# Mutational analysis of a minibinder against a PadR-family regulator

The target was the transcription regulator PadR N-terminal domain-containing protein.

Target sequence: MPTQTIADMTEPQYWEMLVKKSVSRYLLLDMLARRPMYGYEVAKEIETCCEGWCKPTPGMIYPTIKDMVADRYIECTEDTIGGRVRKICHLTDRGREALLAAAEVWGSVLPYLTESVRDVTGGTISESSD

Starting binder sequence: SMSSEEMIEYLKAQYEAAMEQFQEAARELEEANKNGGSSEERRRIMRRMLGLLIYMDMLYDELQRAQ

All structures, and all gains, losses and neutral effects described here, were computed rather than measured.

## 1. Candidate M19Y + M58A + Y60I + D61E

There was reason to expect that M19Y + M58A + Y60I + D61E would bind more weakly than the template, meaning the best design so far, here the starting binder. The candidate could not be placed reliably on the target. In the template, M58 of the binder's second helix lay against target I46, P56, I61 and T64, while binder D61 formed a salt bridge with target K21. Alanine probably left that largely nonpolar patch underfilled, although the other mutations may have contributed. The template was retained.

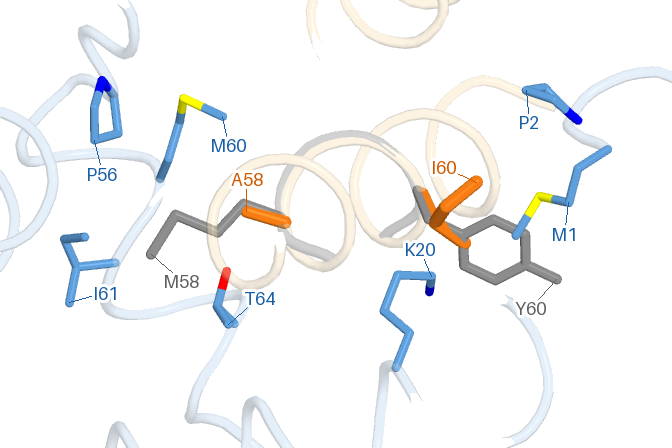
M58A and Y60I, laid onto the template's pose near target K20, P56, I61 and T64, with old side chains in gray, new ones in orange and target residues in blue. Each close-up shows one of several predicted models, with close polar atoms joined by dashes; the description keeps to bonds found in a majority of the models.

## 2. Candidate A17Y + F22N + S39H + D57W

When A17Y + F22N + S39H + D57W was applied, binding was predicted to weaken, and no dependable pose emerged. Binder D57 had formed salt bridges with target K20 and K21 and a hydrogen bond with target S24, an arrangement that a bulky, uncharged tryptophan could hardly reproduce. In the first helix, tyrosine also enlarged the small A17 beside target W53. Either change could have mattered, and the set was discarded.

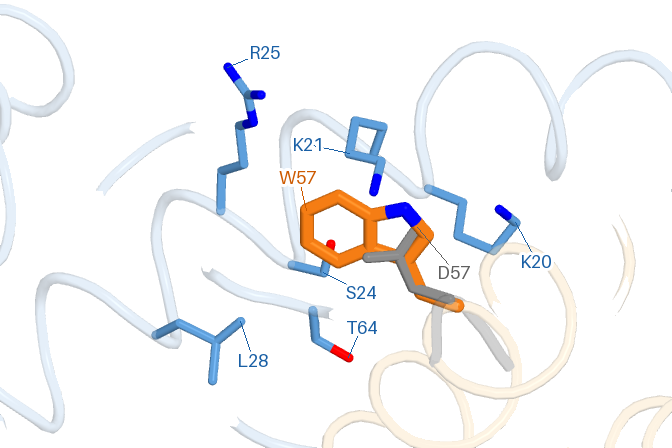
D57W, laid onto the template's pose beside target K20, K21 and S24.

## 3. Candidate A17I

With A17I alone, the modelled binder appeared to hold the target less tightly. The original alanine rested against target W53, whereas the isoleucine variant had no well-defined pose. Close packing against the tryptophan ring presumably left little room for a branched side chain, so alanine was kept.

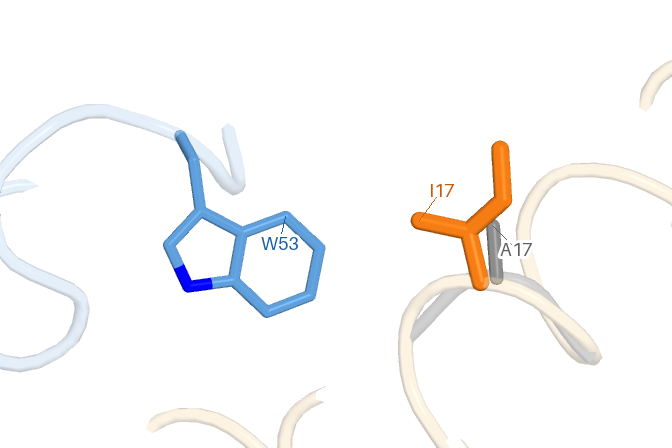
A17I beside target W53.

## 4. Candidate Q14M + I54L

In terms of predicted binding, Q14M + I54L made the binder far superior to the template. The contacts did not explain the gain: M14, like the glutamine before it, only grazed target W53, and L54 met the same target residues as isoleucine had, namely S24, L27, L28 and I46. Leucine favors helices and branches farther from the backbone, so it may have fitted this hydrophobic site better, but neither mutation was tested alone. Both entered the new template.

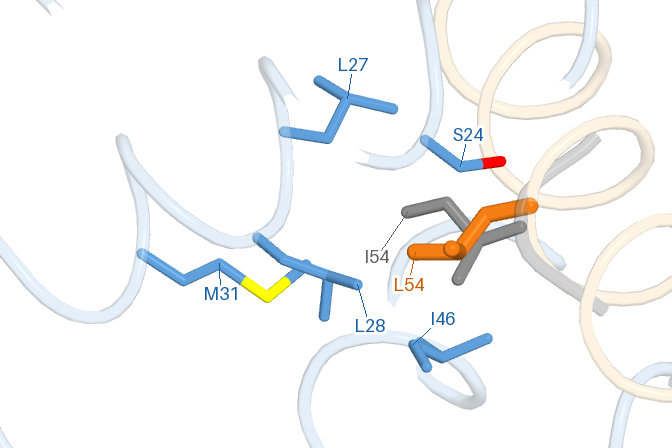
I54L among target S24, L27, L28, M31 and I46.

## 5. Candidate F22L + Y55F + D57A + E62K

In comparison to the template, the binder carrying F22L + Y55F + D57A + E62K showed a large loss of predicted affinity. Its position on the target was uncertain. Alanine removed the polar group through which binder D57 engaged target K21 and S24, and phenylalanine removed the hydroxyl of binder Y55, which lay along target W53, C54 and P56. These effects could not be separated from those of the other mutations, and none was adopted.

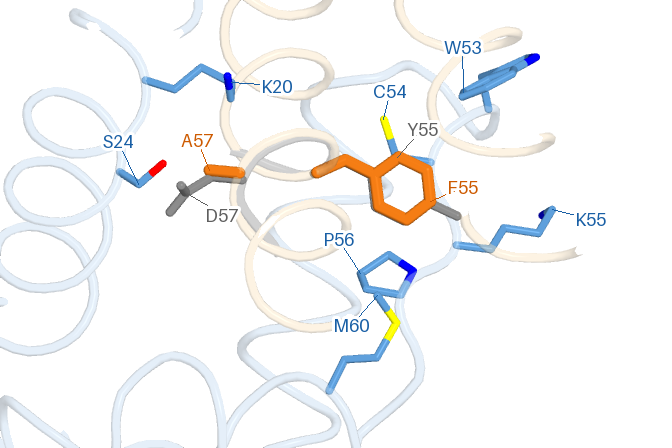
Y55F and D57A, laid onto the template's pose near target K20, S24, W53, C54 and P56.

## 6. Candidate M58L

There was reason to expect that M58L would strengthen binding. Leucine kept the contacts with target P56, I61 and T64 and exchanged target I46 for M60. Being shorter and less flexible than methionine, it may have covered this patch at a smaller conformational cost while remaining hydrophobic. Because the mutation was made alone, the gain could be assigned to it, and the candidate became the template.

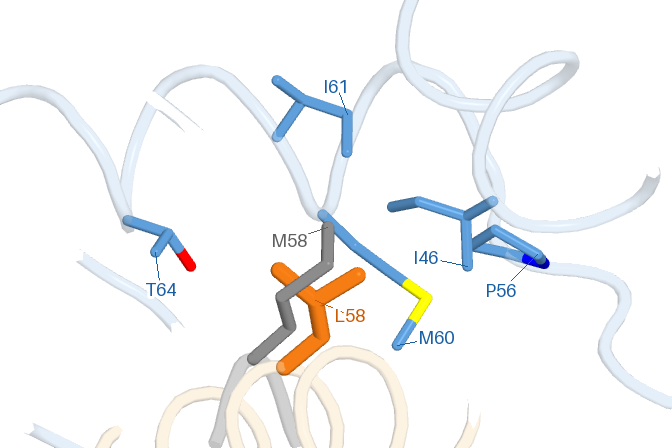
M58L beside target I46, P56, M60, I61 and T64.

## 7. Candidate M19Y

When M19Y was applied, the computed strength of binding stayed about the same. Tyrosine leaned on target E16, as methionine had. Elsewhere, binder Y15 gained a hydrogen bond to that glutamate and binder M56 came into contact with it, while binder L58 lost target P56. These changes may have offset one another, and the template was left unaltered.

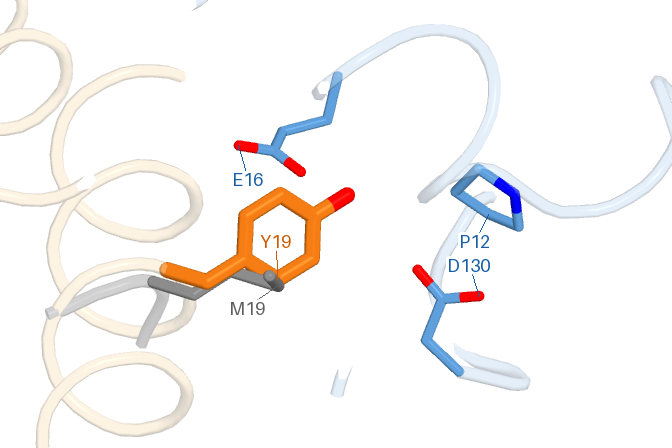
M19Y near target P12, E16 and D130.

## 8. Candidate Y15H + L52A

With Y15H + L52A, the binder appeared in the prediction to hold the target far less tightly. Binder L52 had nestled against target C50, W53 and C54, where a helix gives way to a loop, but alanine only brushed C50. Histidine at binder position 15 likewise gave up most of tyrosine's contact with target K20. The smaller side chains probably buried too little surface, a loss that a new contact between binder R48 and target E51 did not offset. The pair was rejected.

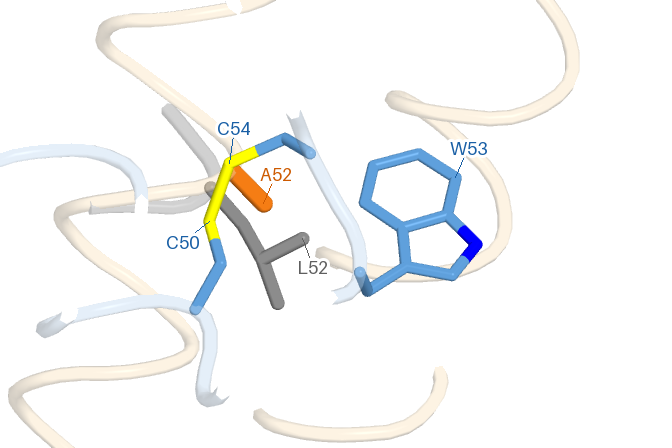
L52A beside target C50, W53 and C54.

## 9. Candidate R47N + R48Y + M56Q + D57W

In terms of predicted binding, R47N + R48Y + M56Q + D57W made the binder far inferior to the template. The binder adopted a different pose, in which W57 lay against target E16, V19 and K20, without the aspartate's salt bridges or its hydrogen bond to target S24. Binder Q56 had no stable partner. Although binder N47 formed a hydrogen bond with target D30 and binder Y48 touched target C50 and E51, these contacts apparently could not replace the original arrangement. The template stood.

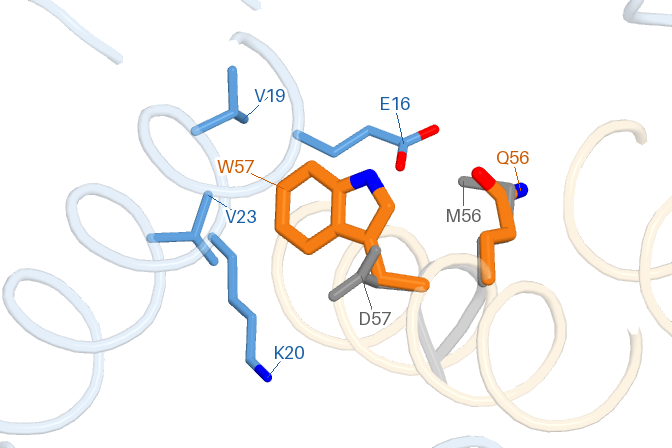
D57W and M56Q near target E16, V19, K20 and V23, with the earlier binder laid onto the new pose.

## 10. Candidate A18V + Y55F + D57Y + Q67Y

In comparison to the template, the binder carrying A18V + Y55F + D57Y + Q67Y showed a steep fall in predicted affinity. No trustworthy pose was obtained. Valine may have crowded target W53, which binder A18 had touched, and another aromatic ring at binder position 57 may have been too large for the site beside target K20, K21 and S24. Y55F was again confounded with other changes, and nothing was carried forward.

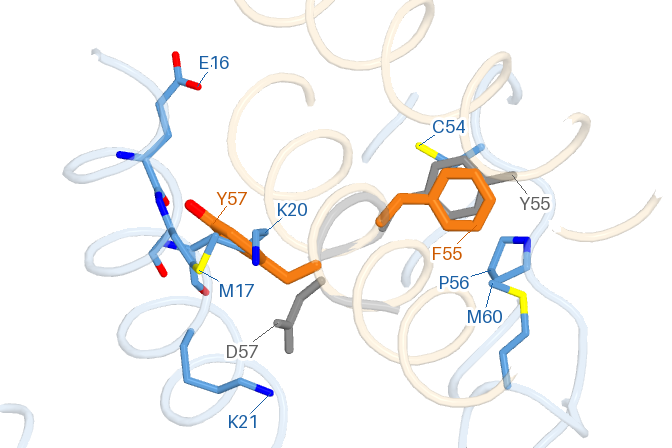
D57Y and Y55F, laid onto the template's pose near target K20, K21, C54, P56 and M60.

## 11. Candidate M56P + D57E

There was reason to expect that M56P + D57E would weaken binding greatly. The model did not settle on a pose. Binder M56 had only skimmed target K20, but proline lacks a backbone amide hydrogen and probably distorted the helix that carried most of the interface. Glutamate preserved the charge at position 57 while lengthening the side chain, and its own effect remained unknown. Both mutations were dropped.

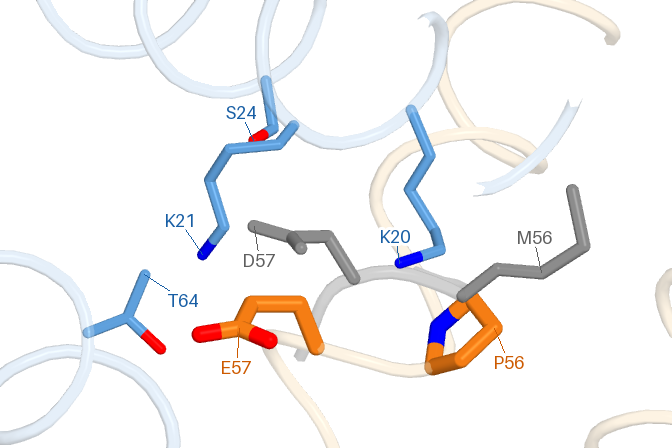
D57E and M56P, laid onto the template's pose beside target K20, K21, S24 and T64.

## 12. Candidate Y15R + E30V + R47K + Y55F

When Y15R + E30V + R47K + Y55F was applied, binding was predicted to weaken sharply, again without a reliable pose. Binder Y15 had lain against target K20, so arginine there may have introduced charge repulsion. Every candidate containing Y55F had fared much worse than its template, which suggested a role for the tyrosine hydroxyl without establishing one. The template was kept.

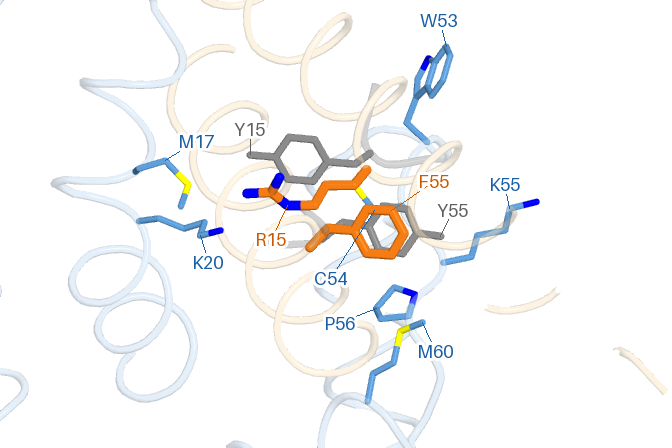
Y55F and Y15R near target K20, W53, C54, K55, P56 and M60.

## 13. Candidate M19N + L58Y

With M19N + L58Y, the modelled binder appeared to hold the target much less tightly, and its placement was unresolved. A rigid tyrosine ring probably overfilled the space that binder L58 occupied among target P56, M60, I61 and T64. The shorter asparagine at binder position 19 may also have lost contact with target E16. Neither was retained.

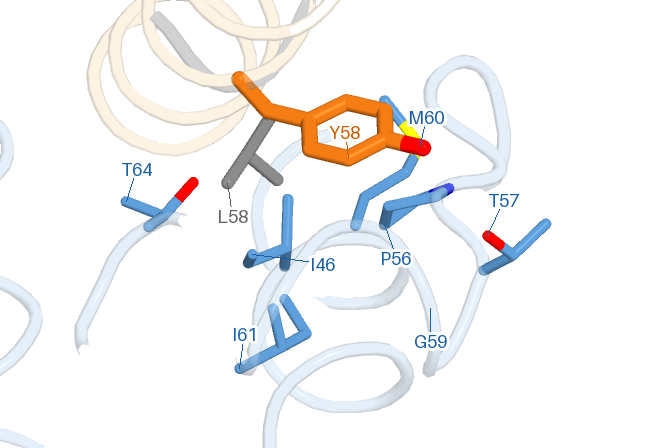
L58Y, laid onto the template's pose among target I46, P56, M60, I61 and T64.

## 14. Candidate Y55I + L59V

In terms of predicted binding, Y55I + L59V left the binder well below the template. Isoleucine kept target C54 and P56 and reached I46, but lost the tyrosine's contacts with target W53 and K55. Binder L52 also parted from target C54, whereas binder V59 still touched target M60. A broad aromatic ring seemed to suit this loop better, although the two β-branched residues may also have destabilized the helix. The pair was set aside.

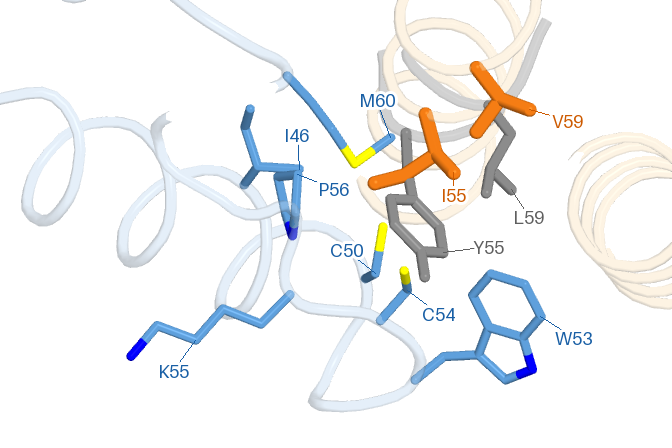
Y55I and L59V near target I46, W53, C54, K55, P56 and M60.

## 15. Candidate A17I + D57N

In comparison to the template, the binder carrying A17I + D57N showed a large loss of computed affinity. The pose shifted: binder I17 no longer held target W53, and binder N57 merely brushed target V19. Binder Y15, M19 and L53 lost their contacts with target K20, E16 and V23, respectively. Since A17I had already been unfavorable alone, the result could not be attributed to asparagine. The template was unchanged.

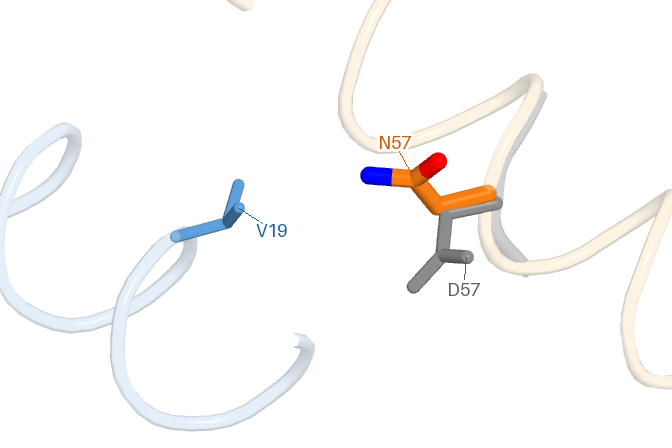
D57N near target V19, with the earlier binder laid onto the new pose.

## 16. Candidate M19Y + R42M + M56S + D57N

There was reason to expect that M19Y + R42M + M56S + D57N would strengthen binding. Binder Y19 formed a hydrogen bond with target E16, and binder S56 and Y15 each formed one with target K20. Binder N57 stayed against target K21 and S24 without the aspartate's salt bridges or hydrogen bond, so a negative charge there was evidently dispensable in this setting. Binder M14 now packed against target W53, binder L58 lost target P56, and binder M42 made no lasting contact. The new hydrogen bonds may have outweighed the losses, but M19Y alone had been neutral and no single mutation could be credited. All four were adopted.

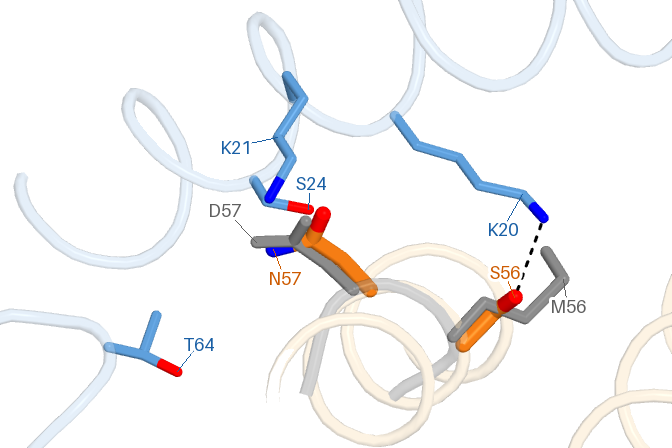
D57N and M56S beside target K20, K21, S24 and T64.

## The resulting design and the target's preferences

The best design carried Q14M + M19Y + R42M + I54L + M56S + D57N + M58L. It was predicted to bind far better than the starting binder, with a confidently modelled interface.

Final binder sequence: SMSSEEMIEYLKAMYEAAYEQFQEAARELEEANKNGGSSEEMRRIMRRMLGLLLYSNLLYDELQRAQ

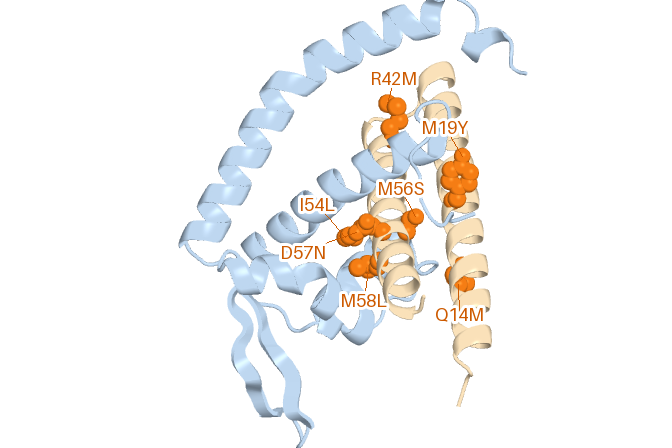
The final complex, with the target in pale blue, the binder in pale orange and the side chains that differ from the start as orange spheres.

The predictions favored a hydrophobic face on the binder's second helix, with leucines at position 52 against target C50, W53 and C54, at 54 against target L27, L28 and I46, and at 58 against target M60, I61 and T64. Tyrosine at binder position 55 covered the target loop from W53 to P56, and small alanines at binder positions 17 and 18 accommodated target W53.

Near target E16, K20, K21 and S24, the preferred combination was polar: tyrosines at binder positions 15 and 19, serine at 56, and a compact asparagine at 57, where aspartate had also served. Binder R44 and R48 paired with target E51, and binder D61 with target K21, although these salt bridges were never tested in isolation.

The predictions argued most directly against isoleucine at binder position 17. On evidence from combined mutations only, they also disfavored aromatic rings at 57 or 58, alanine at 52, 57 or 58, replacement of Y15 or Y55, and proline within the binding helix.